Side-chain swaps in an antibody against an S26 signal peptidase

The target is an S26 family signal peptidase from Actinomycetota, or possibly one domain of it. Enzymes of this family cut signal peptides from exported proteins. The site is a set of strands and an adjoining loop, where hydrophobic side chains lie among lysines and arginines.

Target sequence: MRRMHFKAVELRGDSMAPTYNEGDWLLFIGLPANVKSLLGKVILIQRASGAGSDFLQIKRAIRIDGANIWVEGDNKESSTDSRSWGAISSDEIIGKLLFRYRKGPRR

The binder is an antibody Fv, with VH and VL each numbered sequentially rather than by an antibody scheme.

Starting design: VH: EVQLVQSGAEVKKPGESLKISCKGSGYDFTKGLIGWVRQMPGKGLEWMGMIDPGDGETYYSEKFKVQVTISADKSISTAYLQWSSLKASDTAMYYCARILIPAPEQPDYWGQGTLVTVSS VL: DIVMTQTPLSLSVTPGQPASISCRSSQSLLNDNGKNKLHWYLQKPGQSPQLLIYEASNRASGVPDRFSGSGSGTDFTLKISRVEAEDVGVYYCMQVLTTPLTFGQGTKVEIK

This is the structural model for those sequences.
């Protein structure tokens, strides 16, 4: 049984620009396995691969089909997401965005 | 000035429904979680649950999950705590609060409390 | 759930003397950013709780400097260097690391 944790992350890269920008600090809350409420929301994901690499990424949940979630960055030109990988598994979701609590420097 | 103002005291009988309110002002209501805290007479503080007013998602303590409903209407900056059928054991002071979670820039604020008395 | 245990549960203090309250958590409150996610509150008689100390050691705005917090991980202390009459009430520690958020049992501070 998982407890829901708060997780603060600093955004790196520009895949969510201009909605959220590099250097922004975002607060997430960890989720139980019910993914239906995530439609349209920004989520924190951790991709696992057969090569053993894991990365935390921030994407928007665009479509949900059972345990399969199609995710995209808000900055379509600068995001590698489900358009390349297909849908992710609900097991790869770490949390849901609550809000940005600190803006990063702007350029 | 940030304020959380709660609805007035209630005297109810067992089996009745009740909805109490917590109205926020002086800040962006969607940028902070609103929690509900129970204090039974002469007892300590108990966290009941909280709501993200931006999307309406709720996070309950397991103890209270089936006993109460937490909701919000962000268009009027108001959070609610609701019982469908009160019990005498629901007699308590109920506080709403904006709990400081992520950073010191978002100060902690508490409502004045709503006393709920449930008696035969 | 993270259990928060306060000791003592009651204190009777002569005005001007120091007071110390312990709070222990059943697991570490240190988050991924190196912050101890523990707060201290005072509930004065007839009032709502008010924040005294956030993240173990930082005084909230307007809190007198006779209040200080210390500790890390699972063991935390609130100190009042010189207790005044206005300091009476019940002191609570609270963890904000994970849901459900949990309070200690409270420590009632009285003047002798």

Every structure and outcome here is a model's prediction, not a laboratory measurement. Each variant makes one swap in the working design, meaning the best so far, and is compared with it. Binder residues carry a VH or VL label, and unlabelled residues belong to the target.

1. What VL T98V does to predicted binding is leave it about as is. In CDR-L3, the threonine hydrogen-bonds to the backbone of the target's Met4 and rests against His5. Valine, similar in shape but without a hydroxyl, keeps only the His5 contact. The hydrogen bond seems to add little, and the working design is unchanged.

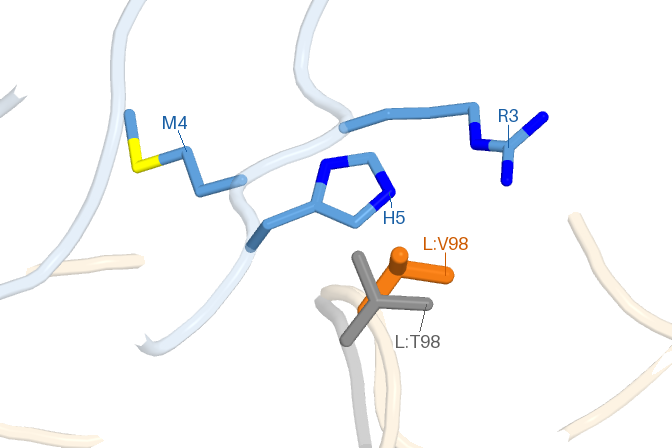
VL T98V, with the old side chain in gray, the new one in orange, and target residues Arg3, Met4 and His5 in blue. Here and below, any dashes link polar atoms that lie close in one sampled model; the text counts only contacts that most of the models share.

2. Per the model, VL L97Q probably does not alter affinity. This CDR-L3 leucine only grazes His5 and Phe6, and glutamine brushes those residues and Met4 just as lightly. So little contact may explain why a polar side chain does as well as a hydrophobic one. Leucine stays.

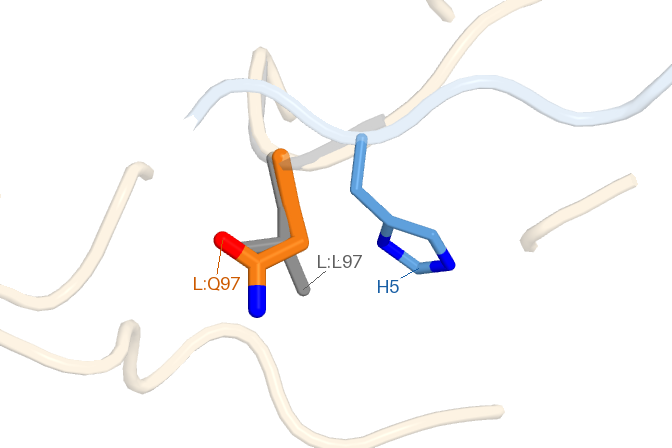
VL L97Q beside the target's His5.

3. Under VH D52N, predicted affinity goes up. The CDR-H2 aspartate forms a salt bridge with Lys96 and leans on Leu98, whereas asparagine hydrogen-bonds to the Leu98 backbone. Its neutral amide can donate as well as accept a hydrogen bond, which may suit this strand better than a charge. Elsewhere, VH Leu33 gains contact with Phe99, VH Tyr59 with Leu98 and VH Gln106 with Tyr101, while VH Asp55 loses its packing against Lys41. The swap joins the working design.

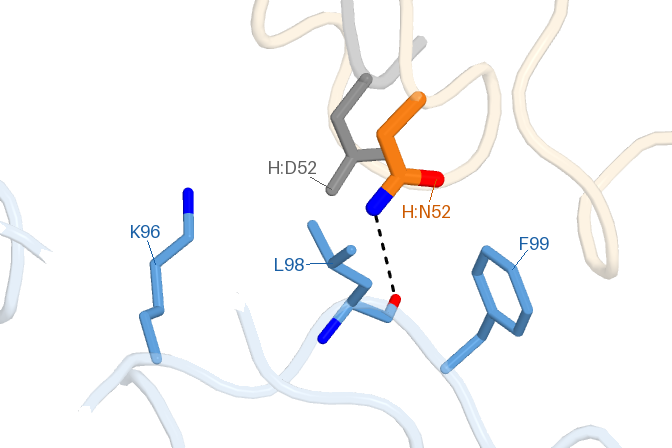
VH D52N with target residues Lys96, Leu98 and Phe99.

4. Following VH I101M, modelled binding is reduced. The isoleucine in CDR-H3 sits against Phe6, but the longer, more flexible methionine meets Phe99 instead. VH Gln106 also leaves Tyr101, and a salt bridge from VL Asp1 to Arg3 disappears. A compact, branched side chain on Phe6 seems the better fit, and isoleucine is kept.

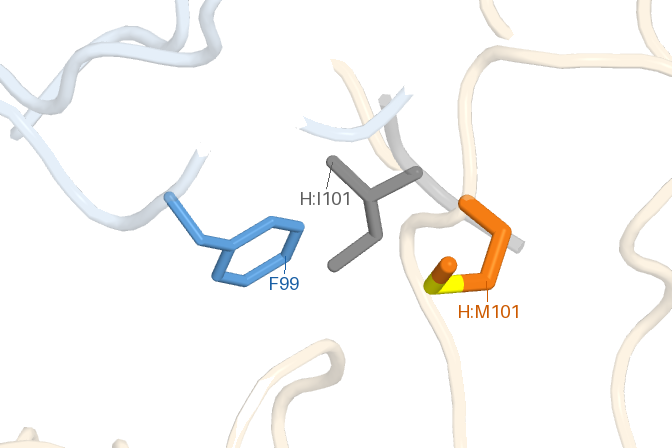
VH I101M near the target's Phe99, with the old binder laid onto the new pose.

5. With VH L33V in place, the binder is predicted to underperform the working design. From CDR-H1, leucine spans a hydrophobic cluster of Phe6, Leu98 and Phe99. Valine is a carbon shorter and only skims Phe99, so lost reach is the likely problem. VH Gln106 and VL Asp1 again lose their contacts with Tyr101 and Arg3. Leucine remains.

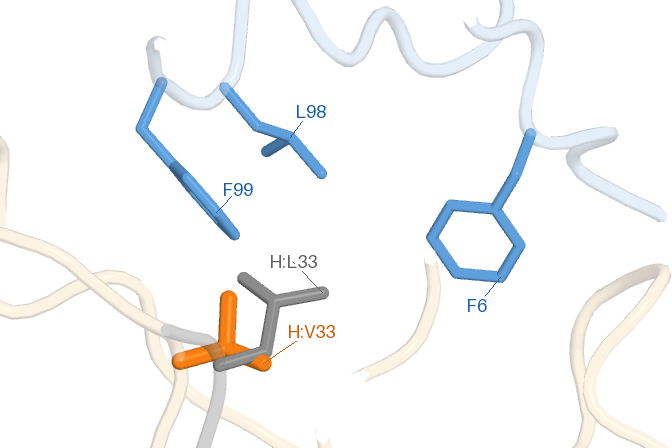
VH L33V with target residues Phe6, Leu98 and Phe99.

6. Summed up briefly, the prediction for VL T99D is far worse. This CDR-L3 threonine pairs backbone to backbone with Met4, makes a further hydrogen bond to that backbone, and touches Phe6. With aspartate, the model cannot place the binder reliably, so there are no new contacts to read. One plausible cause is the cost of burying a charge beside an aromatic ring. The swap is dropped.

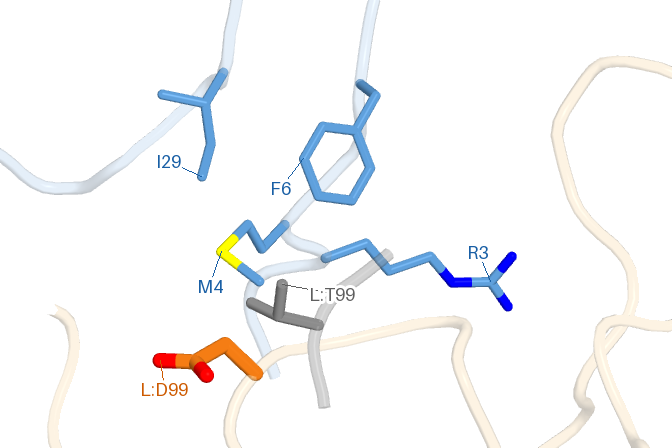
VL T99D with target residues Arg3, Met4, Phe6 and Ile29.

7. What VH P102A does to computed binding is strengthen it. Proline and alanine both lie against Leu27 and Tyr101, so this CDR-H3 position's own contacts do not explain the gain. Removing the proline ring may let the loop settle differently, since neighbouring VH Ile101 now reaches Leu27. The salt bridge from VL Asp1 to Arg3 is lost here too, which suggests it is dispensable. Alanine is carried forward.

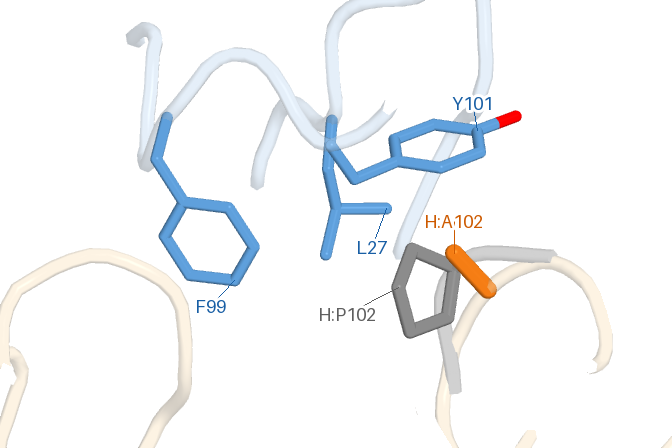
VH P102A with target residues Leu27, Phe99 and Tyr101.

8. Per the model, VH N52F probably lowers affinity. Phenylalanine trades the asparagine's hydrogen bond to the Leu98 backbone for nonpolar contact with Leu98 and Phe99. VH Gln106 picks up Phe99, but VH Leu33 loses it, and VL Leu97 comes away from His5. The bulky ring may be competing with VH Leu33 while giving up a useful polar bond. Asparagine stays.

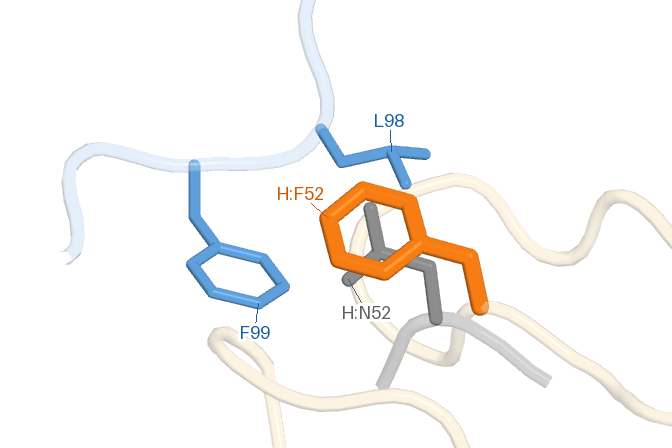
VH N52F beside the target's Leu98 and Phe99.

9. Under VH E57W, expected affinity goes down sharply. This CDR-H2 glutamate, paired with Lys41 in the starting design, forms a salt bridge with Lys96 in the working design. The tryptophan variant yields no trustworthy arrangement of the complex. Lost charge pairing, added bulk or both could be responsible, and glutamate is retained.

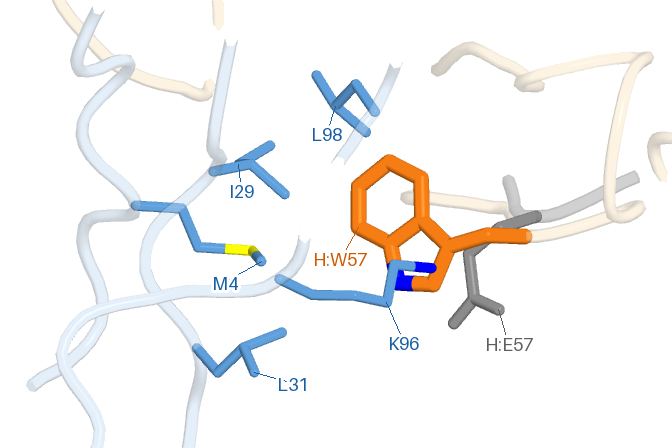
VH E57W with target residues Met4, Ile29, Leu31, Lys96 and Leu98.

10. Following VH G32P, predicted binding is weaker. Glycine and proline alike make only glancing contact with Phe99 from CDR-H1. The losses appear elsewhere, as VH Leu33 leaves Phe6 and VH Asp55 gives up its salt bridge with Lys96. Proline restricts the backbone far more than glycine and may shift how the loop presents its neighbours. Glycine is kept.

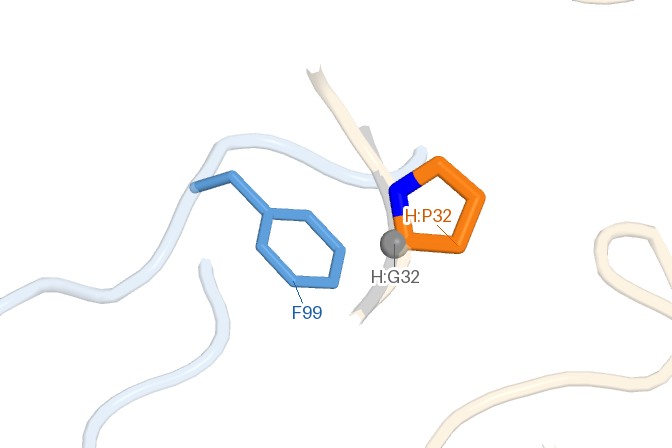
VH G32P near the target's Phe99.

11. With VL L97I in place, the binder roughly matches the working design in the model. By now the leucine touches His5 and shares a backbone hydrogen bond with Phe6. Isoleucine keeps that bond, which needs no particular side chain. It loses the His5 contact, and VH Gln106 stops packing against Tyr101, at little apparent cost. The swap is not adopted.

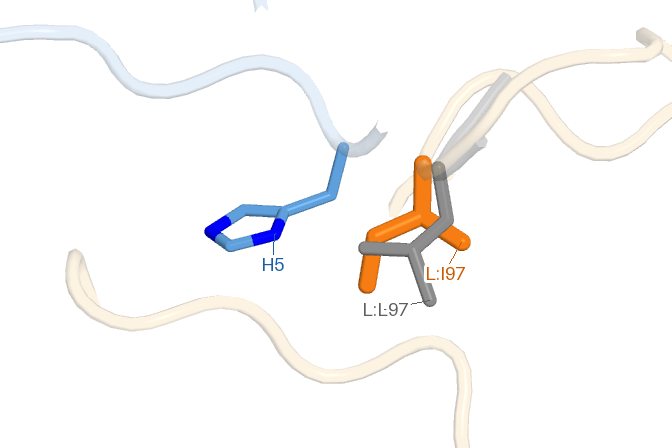
VL L97I beside the target's His5.

12. In a word, the prediction for VL T98S is neutral. Serine lacks the threonine's modelled hydrogen bond to the Met4 backbone, but it stays against His5 and also meets Arg3. As with valine at this position, the bond looks optional. Threonine remains.

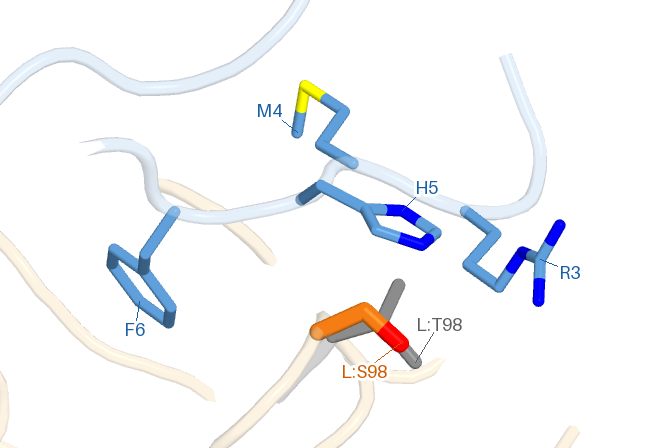
VL T98S with target residues Arg3, Met4, His5 and Phe6.

13. What VL T99V does to predicted binding is strengthen it. Valine preserves the backbone pairing with Met4 and the contact with Phe6, and it exchanges the threonine's extra hydrogen bond for packing against Met4. A methyl group in place of a hydroxyl probably suits these nonpolar neighbours, a reading that also fits aspartate's poor showing here. Valine enters the working design.

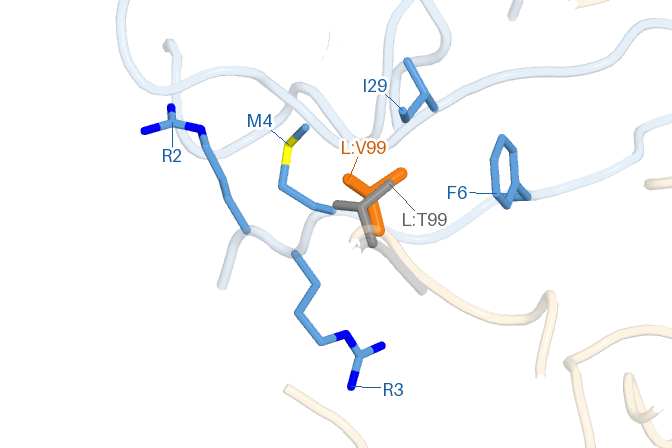
VL T99V with target residues Arg2, Arg3, Met4, Phe6 and Ile29.

14. Per the model, VL T98I probably leaves affinity about the same. Isoleucine retains the contact with His5 and gives up the hydrogen bond to Met4. Small polar and larger hydrophobic side chains fare alike here, perhaps because all of those tried still reach His5. The working design keeps threonine.

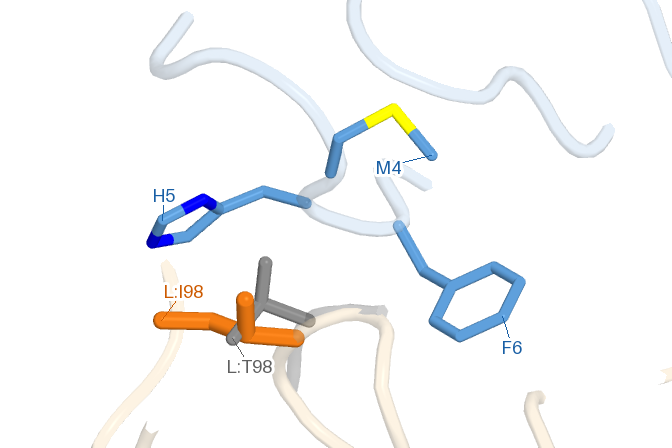
VL T98I with target residues Met4, His5 and Phe6.

15. Under VH K31I, computed affinity holds steady. The CDR-H1 lysine sits close to Arg100, another positive charge, while isoleucine is uncharged and rests on Phe99. That looks favorable on paper, and the contacts do not explain the lack of a gain. Lysine stays.

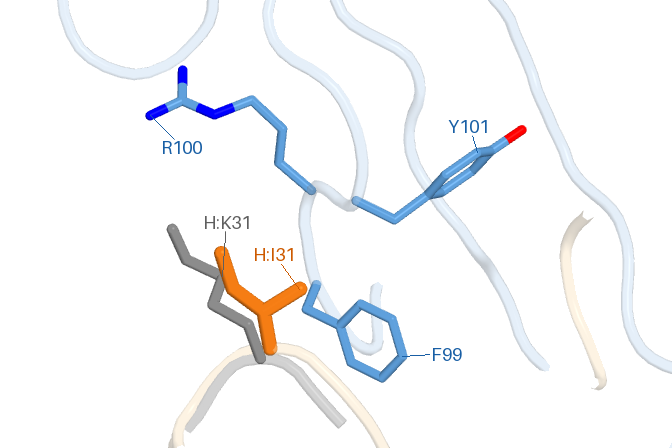
VH K31I with target residues Phe99, Arg100 and Tyr101.

The best design of the series carries VH D52N, VH P102A and VL T99V. It is predicted to bind far better than the starting design, and its interface is modelled with confidence.

Final design: VH: EVQLVQSGAEVKKPGESLKISCKGSGYDFTKGLIGWVRQMPGKGLEWMGMINPGDGETYYSEKFKVQVTISADKSISTAYLQWSSLKASDTAMYYCARILIAAPEQPDYWGQGTLVTVSS VL: DIVMTQTPLSLSVTPGQPASISCRSSQSLLNDNGKNKLHWYLQKPGQSPQLLIYEASNRASGVPDRFSGSGSGTDFTLKISRVEAEDVGVYYCMQVLTVPLTFGQGTKVEIK

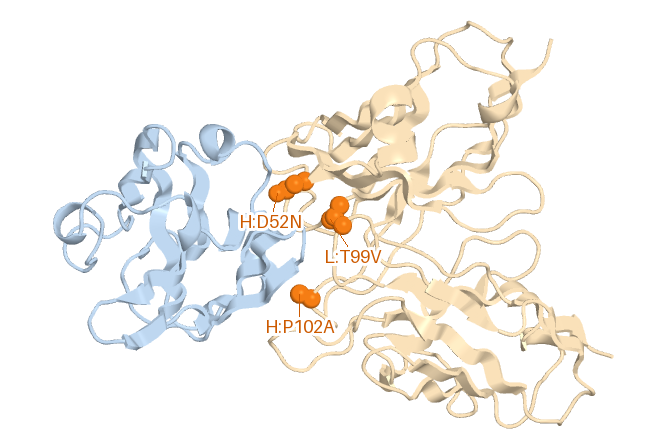
The whole final complex, with the target in pale blue, the binder in pale orange, and side chains that differ from the start as orange spheres.

The predictions favor a binder that covers the target's hydrophobic residues with well-fitted aliphatic side chains. That means leucine at VH 33 for Phe6, Leu98 and Phe99, isoleucine at VH 101 for Phe6 and Leu27, alanine at VH 102 beside Tyr101, and valine at VL 99 for Met4 and Phe6. VH Met50, VH Tyr59 and VH Ala103 add packing but are untested.

Among polar contacts, they favor a neutral amide at VH 52 for the Leu98 backbone, and glutamate over tryptophan at VH 57, facing Lys96. The best design also pairs the CDR-L3 backbone with Met4 and Phe6, and has untested salt bridges from VH Asp55, VH Glu105 and VL Asp32 to Lys41, Arg102 and Lys7, respectively.

VL 97, VL 98 and VH 31 tolerate the swaps tried. The predictions argue most strongly against aspartate at VL 99 and tryptophan at VH 57. They also disfavor an aromatic ring at VH 52, a shorter side chain at VH 33, methionine at VH 101, and proline at VH 32 or VH 102.